# Substitutions in a minibinder against lipoprotein DsbF

The target is lipoprotein DsbF from Nocardiopsis.

Target sequence: MGATMNRVTLTTAALTLALSACGSEPEDTVDTIESDAETTPEVHRALSFTATTTDGAEFEGESLAESDAVLWFWTADCEECVGQASVVSAADRAHEDIDFHGVVGRSDEEAALLFEAAHGIDDMTNLVDEFGTVWGGFEVISPPSFVFLRSDGTHTTVPGAMNVEELNAAMEDELA

Starting binder: SIYGKLKEIVAKQIFDIVVGILNKYKDAGLSDDELFQKVEKRVLKDVIPKSPVPPDDTLAIMRAFFRILLKKHKRANQ

This is the structural model for those sequences.
């Protein structure tokens, strides 16, 4: 009595190509709920932060809604930011009625202080963005970048370095 | 740039001098001008003669650090 094992191949053709190049799940970009505009002046969502300055003071992001401002985003290891420092410092001195603030990202406190003193930006306020919340709120990805912040709470983010003429033109265009 | 990096190295030397002087004299009741004179004397003696950074740039860095670190020091002592 021979037991013969049959190779019965019933091919159920249920081809599920479950992986045709499912690349990426979209990153969760939250379009946040609009606030009630009828009850208060709008506070720009990117201004909803607190930070410490490099000289140890507390800074409320919402205070930036009181006037036009230029935010300059930098890191202590950013070589292109070294060349930018003099441009930003000169623009700050030339526009006493516009608030200039540095926003230093992911840098050791000492390294940020050394950069400030070595490259002549110690007279402007520099905010420490320890966790990237300020950078992220303004959609800043890389240093250097500029944000032109209007007193009505709107802003424009411009990535990259600017020379003197470009910065002056951008300020005229965005803060006029 | 090489010059930017040299300025950061000199800035570190001055940083250590300023911190050291502010800590050493924190209970001595010195005025801001007296503290500055101690910092300036040390920078002129110990930094400027050995520095590849010109004296004017070195003194600018010294003034910047004295301003920043004195403000931090006063806030910490409130």
């Amino acid at each position: 009595m021979g037991a013969t094992m049959n190779r019965v191949t019933l091919t159920t053709a249920a081809l599920t190509l479950a992986l045709s190049a499912c690349g990426s799940e979209p990153e969760d970009t939250v379009d946040t709920i609009e606030s009630d505009a009828e009850t208060t002046p709008e506070v720009h969502r990117a201004l909803s932060f607190t930070a410490t300055t490099t000289d140890g003071a507390e800074f409320e992001g919402e205070s930036l809604a009181e006037s036009d401002a230029v935010l300059w985003f930098w890191t202590a290891d950013c070589e292109e930011c070294v060349g930018q420092a003099s441009v930003v410092s000169a623009a700050d001195r030339a526009h006493e009625d516009i608030d200039f603030h540095g926003v230093v990202g992911r840098s050791d406190e000492e390294a940020a202080l050394l950069f400030e003193a070595a490259h002549g930006i110690d007279d402007m306020t520099n905010l420490v963005d320890e966790f990237g919340t300020v950078w992220g709120g303004f959609e800043v990805i890389s240093p250097p970048s500029f944000v032109f912040l209007r007193s009505d709470g709107t802003h424009t983010t411009v990535p990259g370095a600017m020379n003197v003429e470009e910065l002056n033109a951008a300020m005229e265009d965005e803060l006029a | 740039s090489i010059y930017g990096k040299l300025k950061e190295i000199v800035a570190k030397q001055i940083f250590d001098i300023v911190v050291g002087i502010l800590n050493k004299y924190k209970d001595a009741g010195l005025s801001d001008d007296e503290l500055f004179q101690k910092v300036e004397k040390r920078v002129l003696k110990d930094v400027i003669p050995k520095s590849p950074v010109p004296p004017d740039d070195t003194l600018a860095i010294m003034r910047a650090f004295f301003r920043i670190l004195l403000k931090k020091h006063k806030r910490a002592n409130q």

All structures and binding outcomes here are computed predictions, not experimental measurements.

## 1. I68L

Binder Ile68, in helix 3, rests against target Asp122. What does its isomer leucine do?

Result: Predicted binding is about the same, so the starting design remains the reference for comparison. Leu68 also rests against Asp122, suggesting that similar bulk serves in this setting.

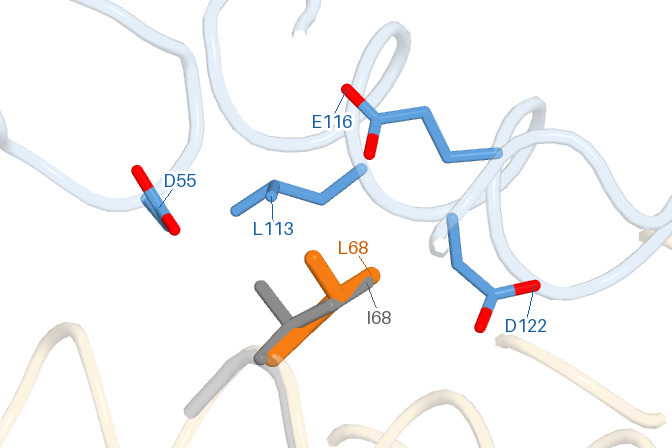
I68L near target Asp55, Leu113, Glu116 and Asp122, with the old side chain gray, the new one orange and target residues blue. Here and below, any dashes link polar atoms that lie close in one sampled model; the description keeps to bonds found in a majority of the models.

## 2. F15Y

Binder Phe15, in helix 1, lies against target Glu110 and Leu114. Does adding a hydroxyl matter?

Result: F15Y is predicted to strengthen binding and joins the reference. Tyr15 keeps the same partners, while binder Lys71 gains contact with target Asp55. A more polar ring may suit the neighboring glutamate, though no new hydrogen bond appears.

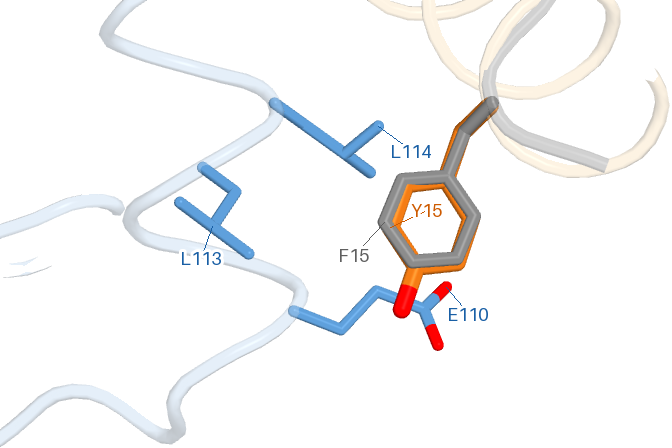
F15Y beside target Glu110, Leu113 and Leu114.

## 3. K7N

Binder Lys7, in helix 1, touches target Ala118 and hydrogen-bonds to its backbone. How does asparagine compare?

Result: This variant is far less likely to bind, by the model, and is dropped. Asn7 touches Ala118 without the hydrogen bond. Its shorter side chain may be poorly placed to reach the backbone.

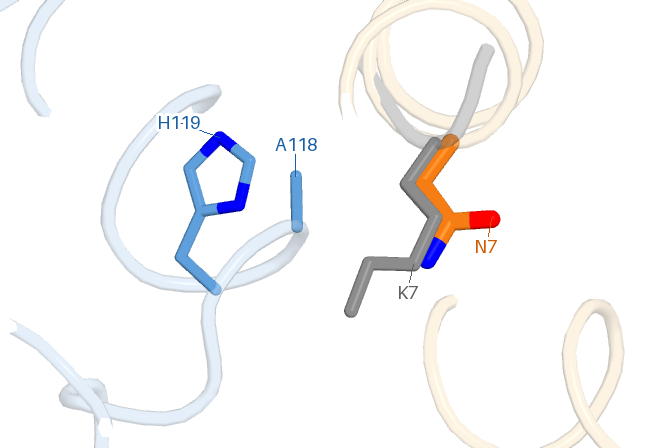
K7N beside target Ala118 and His119.

## 4. R67K

Binder Arg67, in helix 3, forms salt bridges with target Asp122 and Asp123. What happens when lysine supplies the charge?

Result: The variant is more likely to bind, by the model, and becomes the reference. Lys67 keeps the salt bridges, settles against Asp122 and hydrogen-bonds to its backbone. Its compact charged tip probably fits this acidic loop more closely.

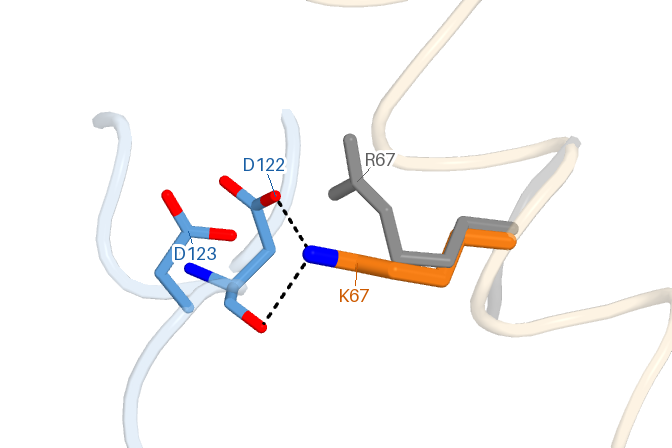
R67K beside target Asp122 and Asp123.

## 5. I68L

With F15Y and R67K in place, binder Ile68 contacts target Asp55, Glu116 and Asp122. How does leucine fare here?

Result: The substitution is now predicted to weaken binding, so Ile68 stays. Leu68 trades Asp122 for target Leu113, and binder Lys67 no longer packs against Asp122. Side-chain shape at 68 may matter more once its neighbor is lysine.

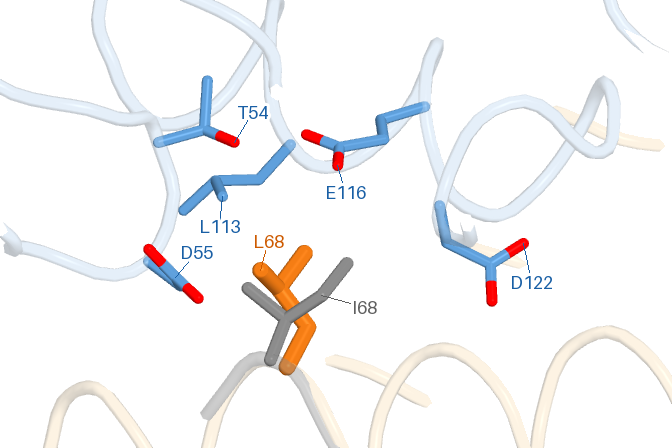
I68L among target Thr54, Asp55, Leu113, Glu116 and Asp122.

## 6. K72H

Binder Lys72, in helix 3, touches target Asp55 and Leu113 and forms a salt bridge with Glu109. What does histidine do there?

Result: Binding is much less likely, by the model, and Lys72 stays. No reliable bound arrangement emerges. Histidine, shorter and mostly neutral, probably cannot replace the charge pairing with Glu109.

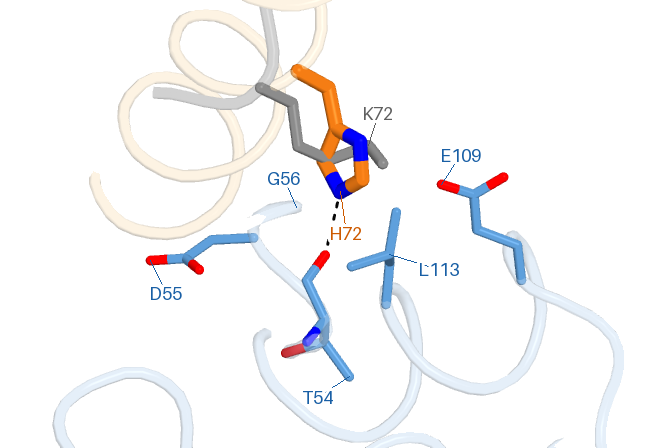
K72H among target Thr54, Asp55, Gly56, Glu109 and Leu113.

## 7. K72A

What if binder Lys72, with its contacts to target Asp55, Glu109 and Leu113, becomes helix-favoring alanine?

Result: K72A is predicted to weaken binding sharply and is set aside. Ala72 only grazes Asp55, and the salt bridge is gone. Lysine's reach and charge appear to outweigh any benefit to the helix.

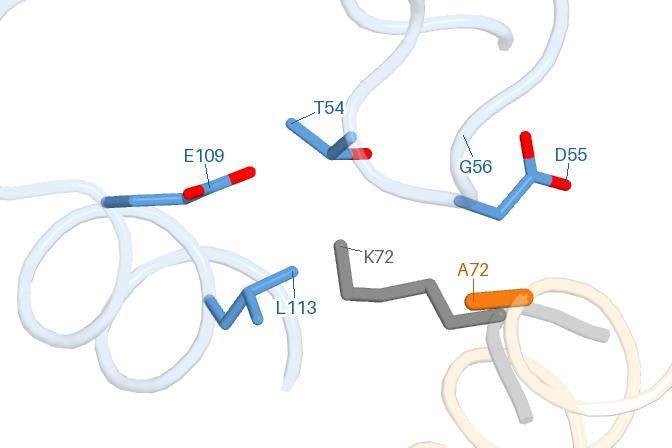
K72A among target Thr54, Asp55, Gly56, Glu109 and Leu113.

## 8. F65W

Binder Phe65, in helix 3, covers a nonpolar patch formed by target Leu113, Leu114 and Ala117. What does a larger ring do?

Result: By the model, this variant is far less likely to bind, and the reference stands. Trp65 touches the same patch, but helix 1 suffers: binder Lys7 loses its hydrogen bond to target Ala118, while target Glu110 loses its salt bridge with binder Lys12 and its contact with binder Tyr15. The extra bulk may push that helix out of position.

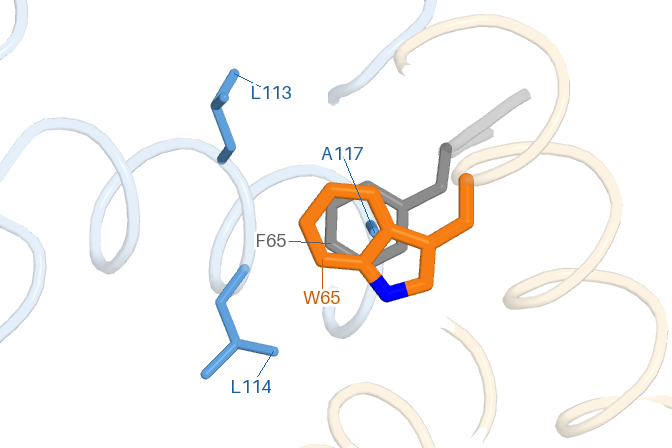
F65W beside target Leu113, Leu114 and Ala117.

## 9. K7N

Binder Lys7 hydrogen-bonds to the backbone of target Ala118. How does asparagine fare now that the reference includes R67K?

Result: Again it is predicted to weaken binding greatly, and Lys7 stays. This time Asn7 both touches Ala118 and keeps the hydrogen bond, but packing is lost between binder Lys67 and target Asp122, and between binder Ile68 and target Glu116. A short side chain may make this bond only by shifting the binder.

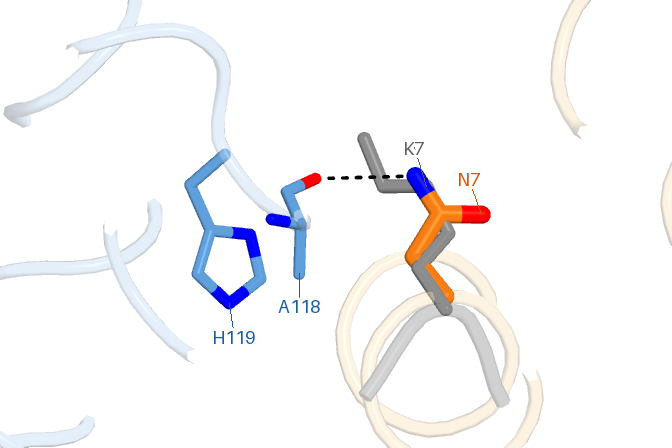
K7N near target Ala118 and His119.

## 10. A11V

Binder Ala11, in helix 1, makes only faint contact with target Leu114 and Ala118. What follows from valine's added nonpolar bulk?

Result: The variant is much less likely to bind, by the model, and is discarded. Its placement on the target is too uncertain to read contacts from. Valine may crowd a narrow space between the helices.

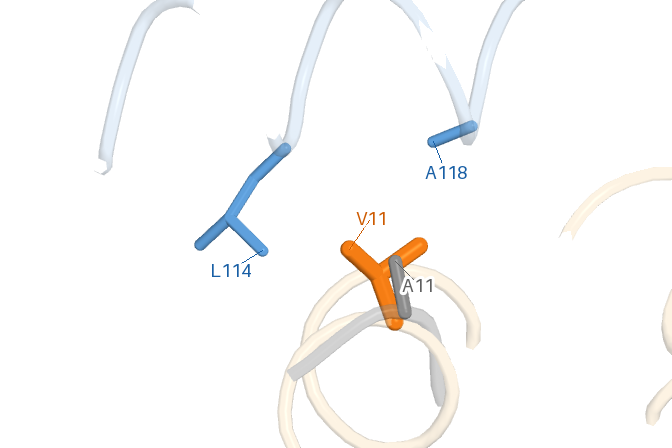
A11V overlaid on the reference's pose, with target Leu114 and Ala118.

## 11. K72S

Binder Lys72 pairs with target Glu109 and lies along Asp55 and Leu113. How does small, polar serine compare?

Result: K72S is predicted to weaken binding severely, leaving the reference unchanged. The binder cannot be placed with confidence. As with histidine and alanine, the likely cause is the loss of a long, positively charged side chain.

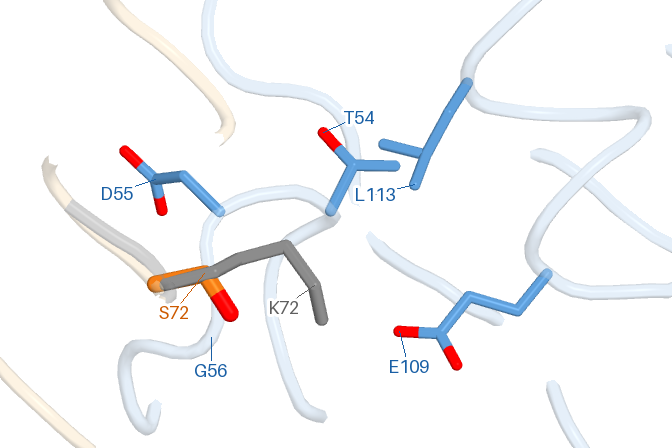
K72S overlaid on the reference's pose, with target Thr54, Asp55, Gly56, Glu109 and Leu113.

## 12. I68A

Binder Ile68 sits among target Asp55, Glu116 and Asp122. What happens when it is trimmed to alanine?

Result: Binding becomes far less likely, by the model, so Ile68 is kept. Ala68 merely brushes target Asp55 and Leu113, and binder Lys67 loses its packing and salt bridge with Asp122. Isoleucine's bulk seems both to fill space and to support its neighbor.

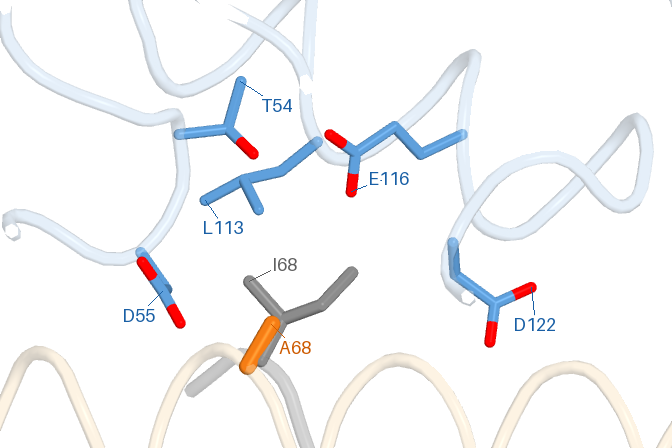
I68A among target Thr54, Asp55, Leu113, Glu116 and Asp122.

## 13. I68S

Target Asp55, Glu116 and Asp122, the partners of binder Ile68, are all acidic. What does serine's hydroxyl do among them?

Result: This substitution is predicted to weaken binding greatly and is not kept. No dependable complex is obtained. Taken with I68A, this suggests that the site needs bulk despite its polar surroundings.

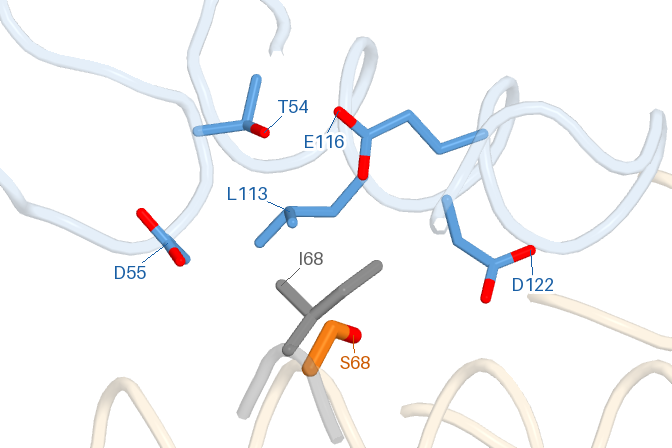
I68S among target Thr54, Asp55, Leu113, Glu116 and Asp122.

## 14. F65L

Binder Phe65 contacts target Leu113, Leu114 and Ala117. What happens with the smaller, still nonpolar leucine?

Result: The variant is far more likely to bind, by the model, and becomes the reference. Leu65 touches only Ala117, while binder Ala11 now packs against target Leu114. Less bulk at 65 may let helix 1 settle closer, the reverse of what tryptophan seems to do.

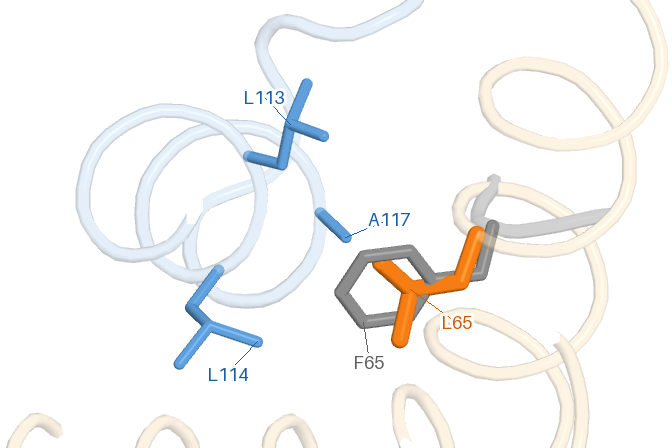
F65L beside target Leu113, Leu114 and Ala117.

## 15. A11L

Binder Ala11 now rests on target Leu114. What does leucine do in its place?

Result: A11L is predicted to weaken binding sharply, so Ala11 stays. Leu11 reaches target Leu114 and Ala118, and binder Ile68 gains contact with target Leu113 and Asp122. However, binder Glu8 loses its hydrogen bond and packing with target His119, and binder Ser1 loses its backbone hydrogen bond to target Glu79. The larger side chain probably props the start of the binder away from the target.

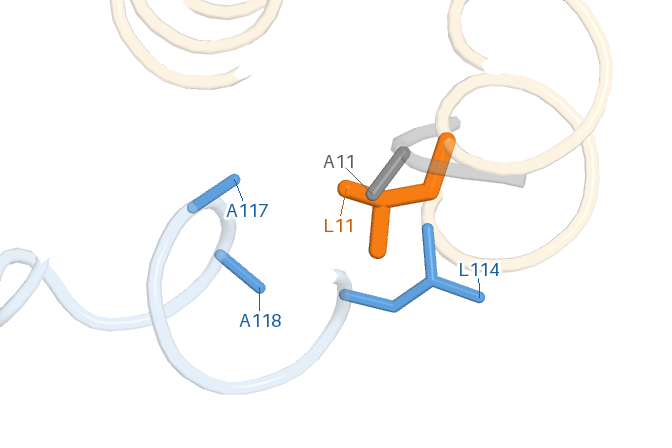
A11L beside target Leu114, Ala117 and Ala118.

## 16. K7V

Binder Lys7 donates a hydrogen bond to the backbone of target Ala118. How does nonpolar valine compare?

Result: By the model, binding is much less likely, and the reference holds. Val7 touches Ala118, but its side chain cannot hydrogen-bond. Binder Ile68 gains contact with target Leu113, yet binder Lys12 loses packing with target Glu110, and binder Lys67 loses its packing and hydrogen bond with target Asp122. Like asparagine, valine may be too short.

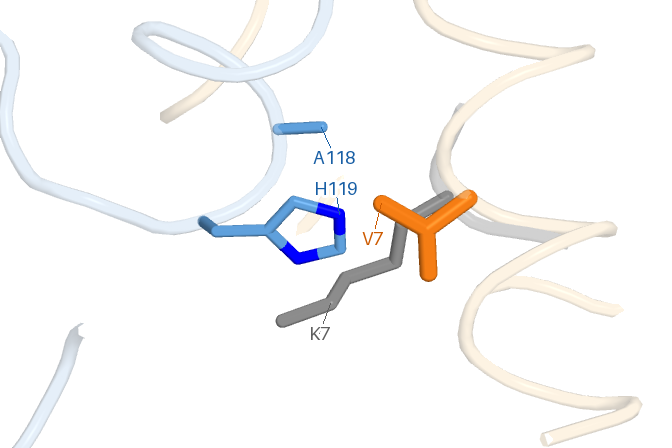
K7V beside target Ala118 and His119.

## 17. K7Q

What if binder Lys7, hydrogen-bonded to the backbone of target Ala118, becomes neutral glutamine?

Result: Predicted binding is essentially unchanged, and the reference keeps Lys7. Gln7 preserves the hydrogen bond and also touches target His119. Given the asparagine and valine variants, this suggests that a donor with enough reach matters more here than charge.

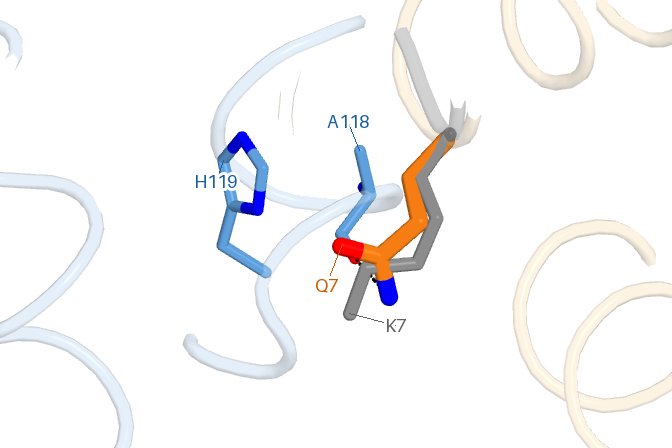
K7Q beside target Ala118 and His119.

## What this target wants from a binder

The best design carries F15Y, F65L and R67K and is, by the model, far more likely to bind than the starting design. Its interface is predicted with confidence.

Final binder: SIYGKLKEIVAKQIYDIVVGILNKYKDAGLSDDELFQKVEKRVLKDVIPKSPVPPDDTLAIMRALFKILLKKHKRANQ

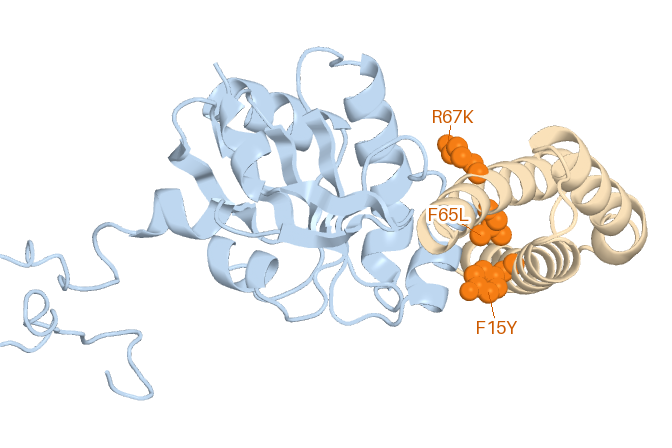
The final complex, with the target pale blue, the binder pale orange and the side chains changed by F15Y, F65L and R67K as orange spheres.

Along binder helix 3, the predictions favor long, positively charged side chains facing the target's acidic residues. Lys67 pairs with target Asp122 and Asp123 and is preferred to arginine. Lys72 pairs with target Glu109 and tolerates none of the shorter, largely neutral replacements tried. Binder Lys71 and Arg75 form salt bridges with target Asp55, though neither is varied here.

The nonpolar positions favor a close match in size: alanine at binder position 11, leucine at 65 and isoleucine at 68. The predictions argue against enlarging 11, placing a large ring at 65 or shrinking 68. Binder Ile61 and Ala64, also unvaried, pack against target Ala117.

On binder helix 1, the predictions favor tyrosine over phenylalanine at 15 and a long hydrogen-bond donor, lysine or glutamine, at 7, where short side chains fare poorly. They also favor preserving the links from binder Glu8 to target His119 and from binder Lys12 to target Glu110. A substitution that adds local contact can still weaken predicted binding when contacts elsewhere give way.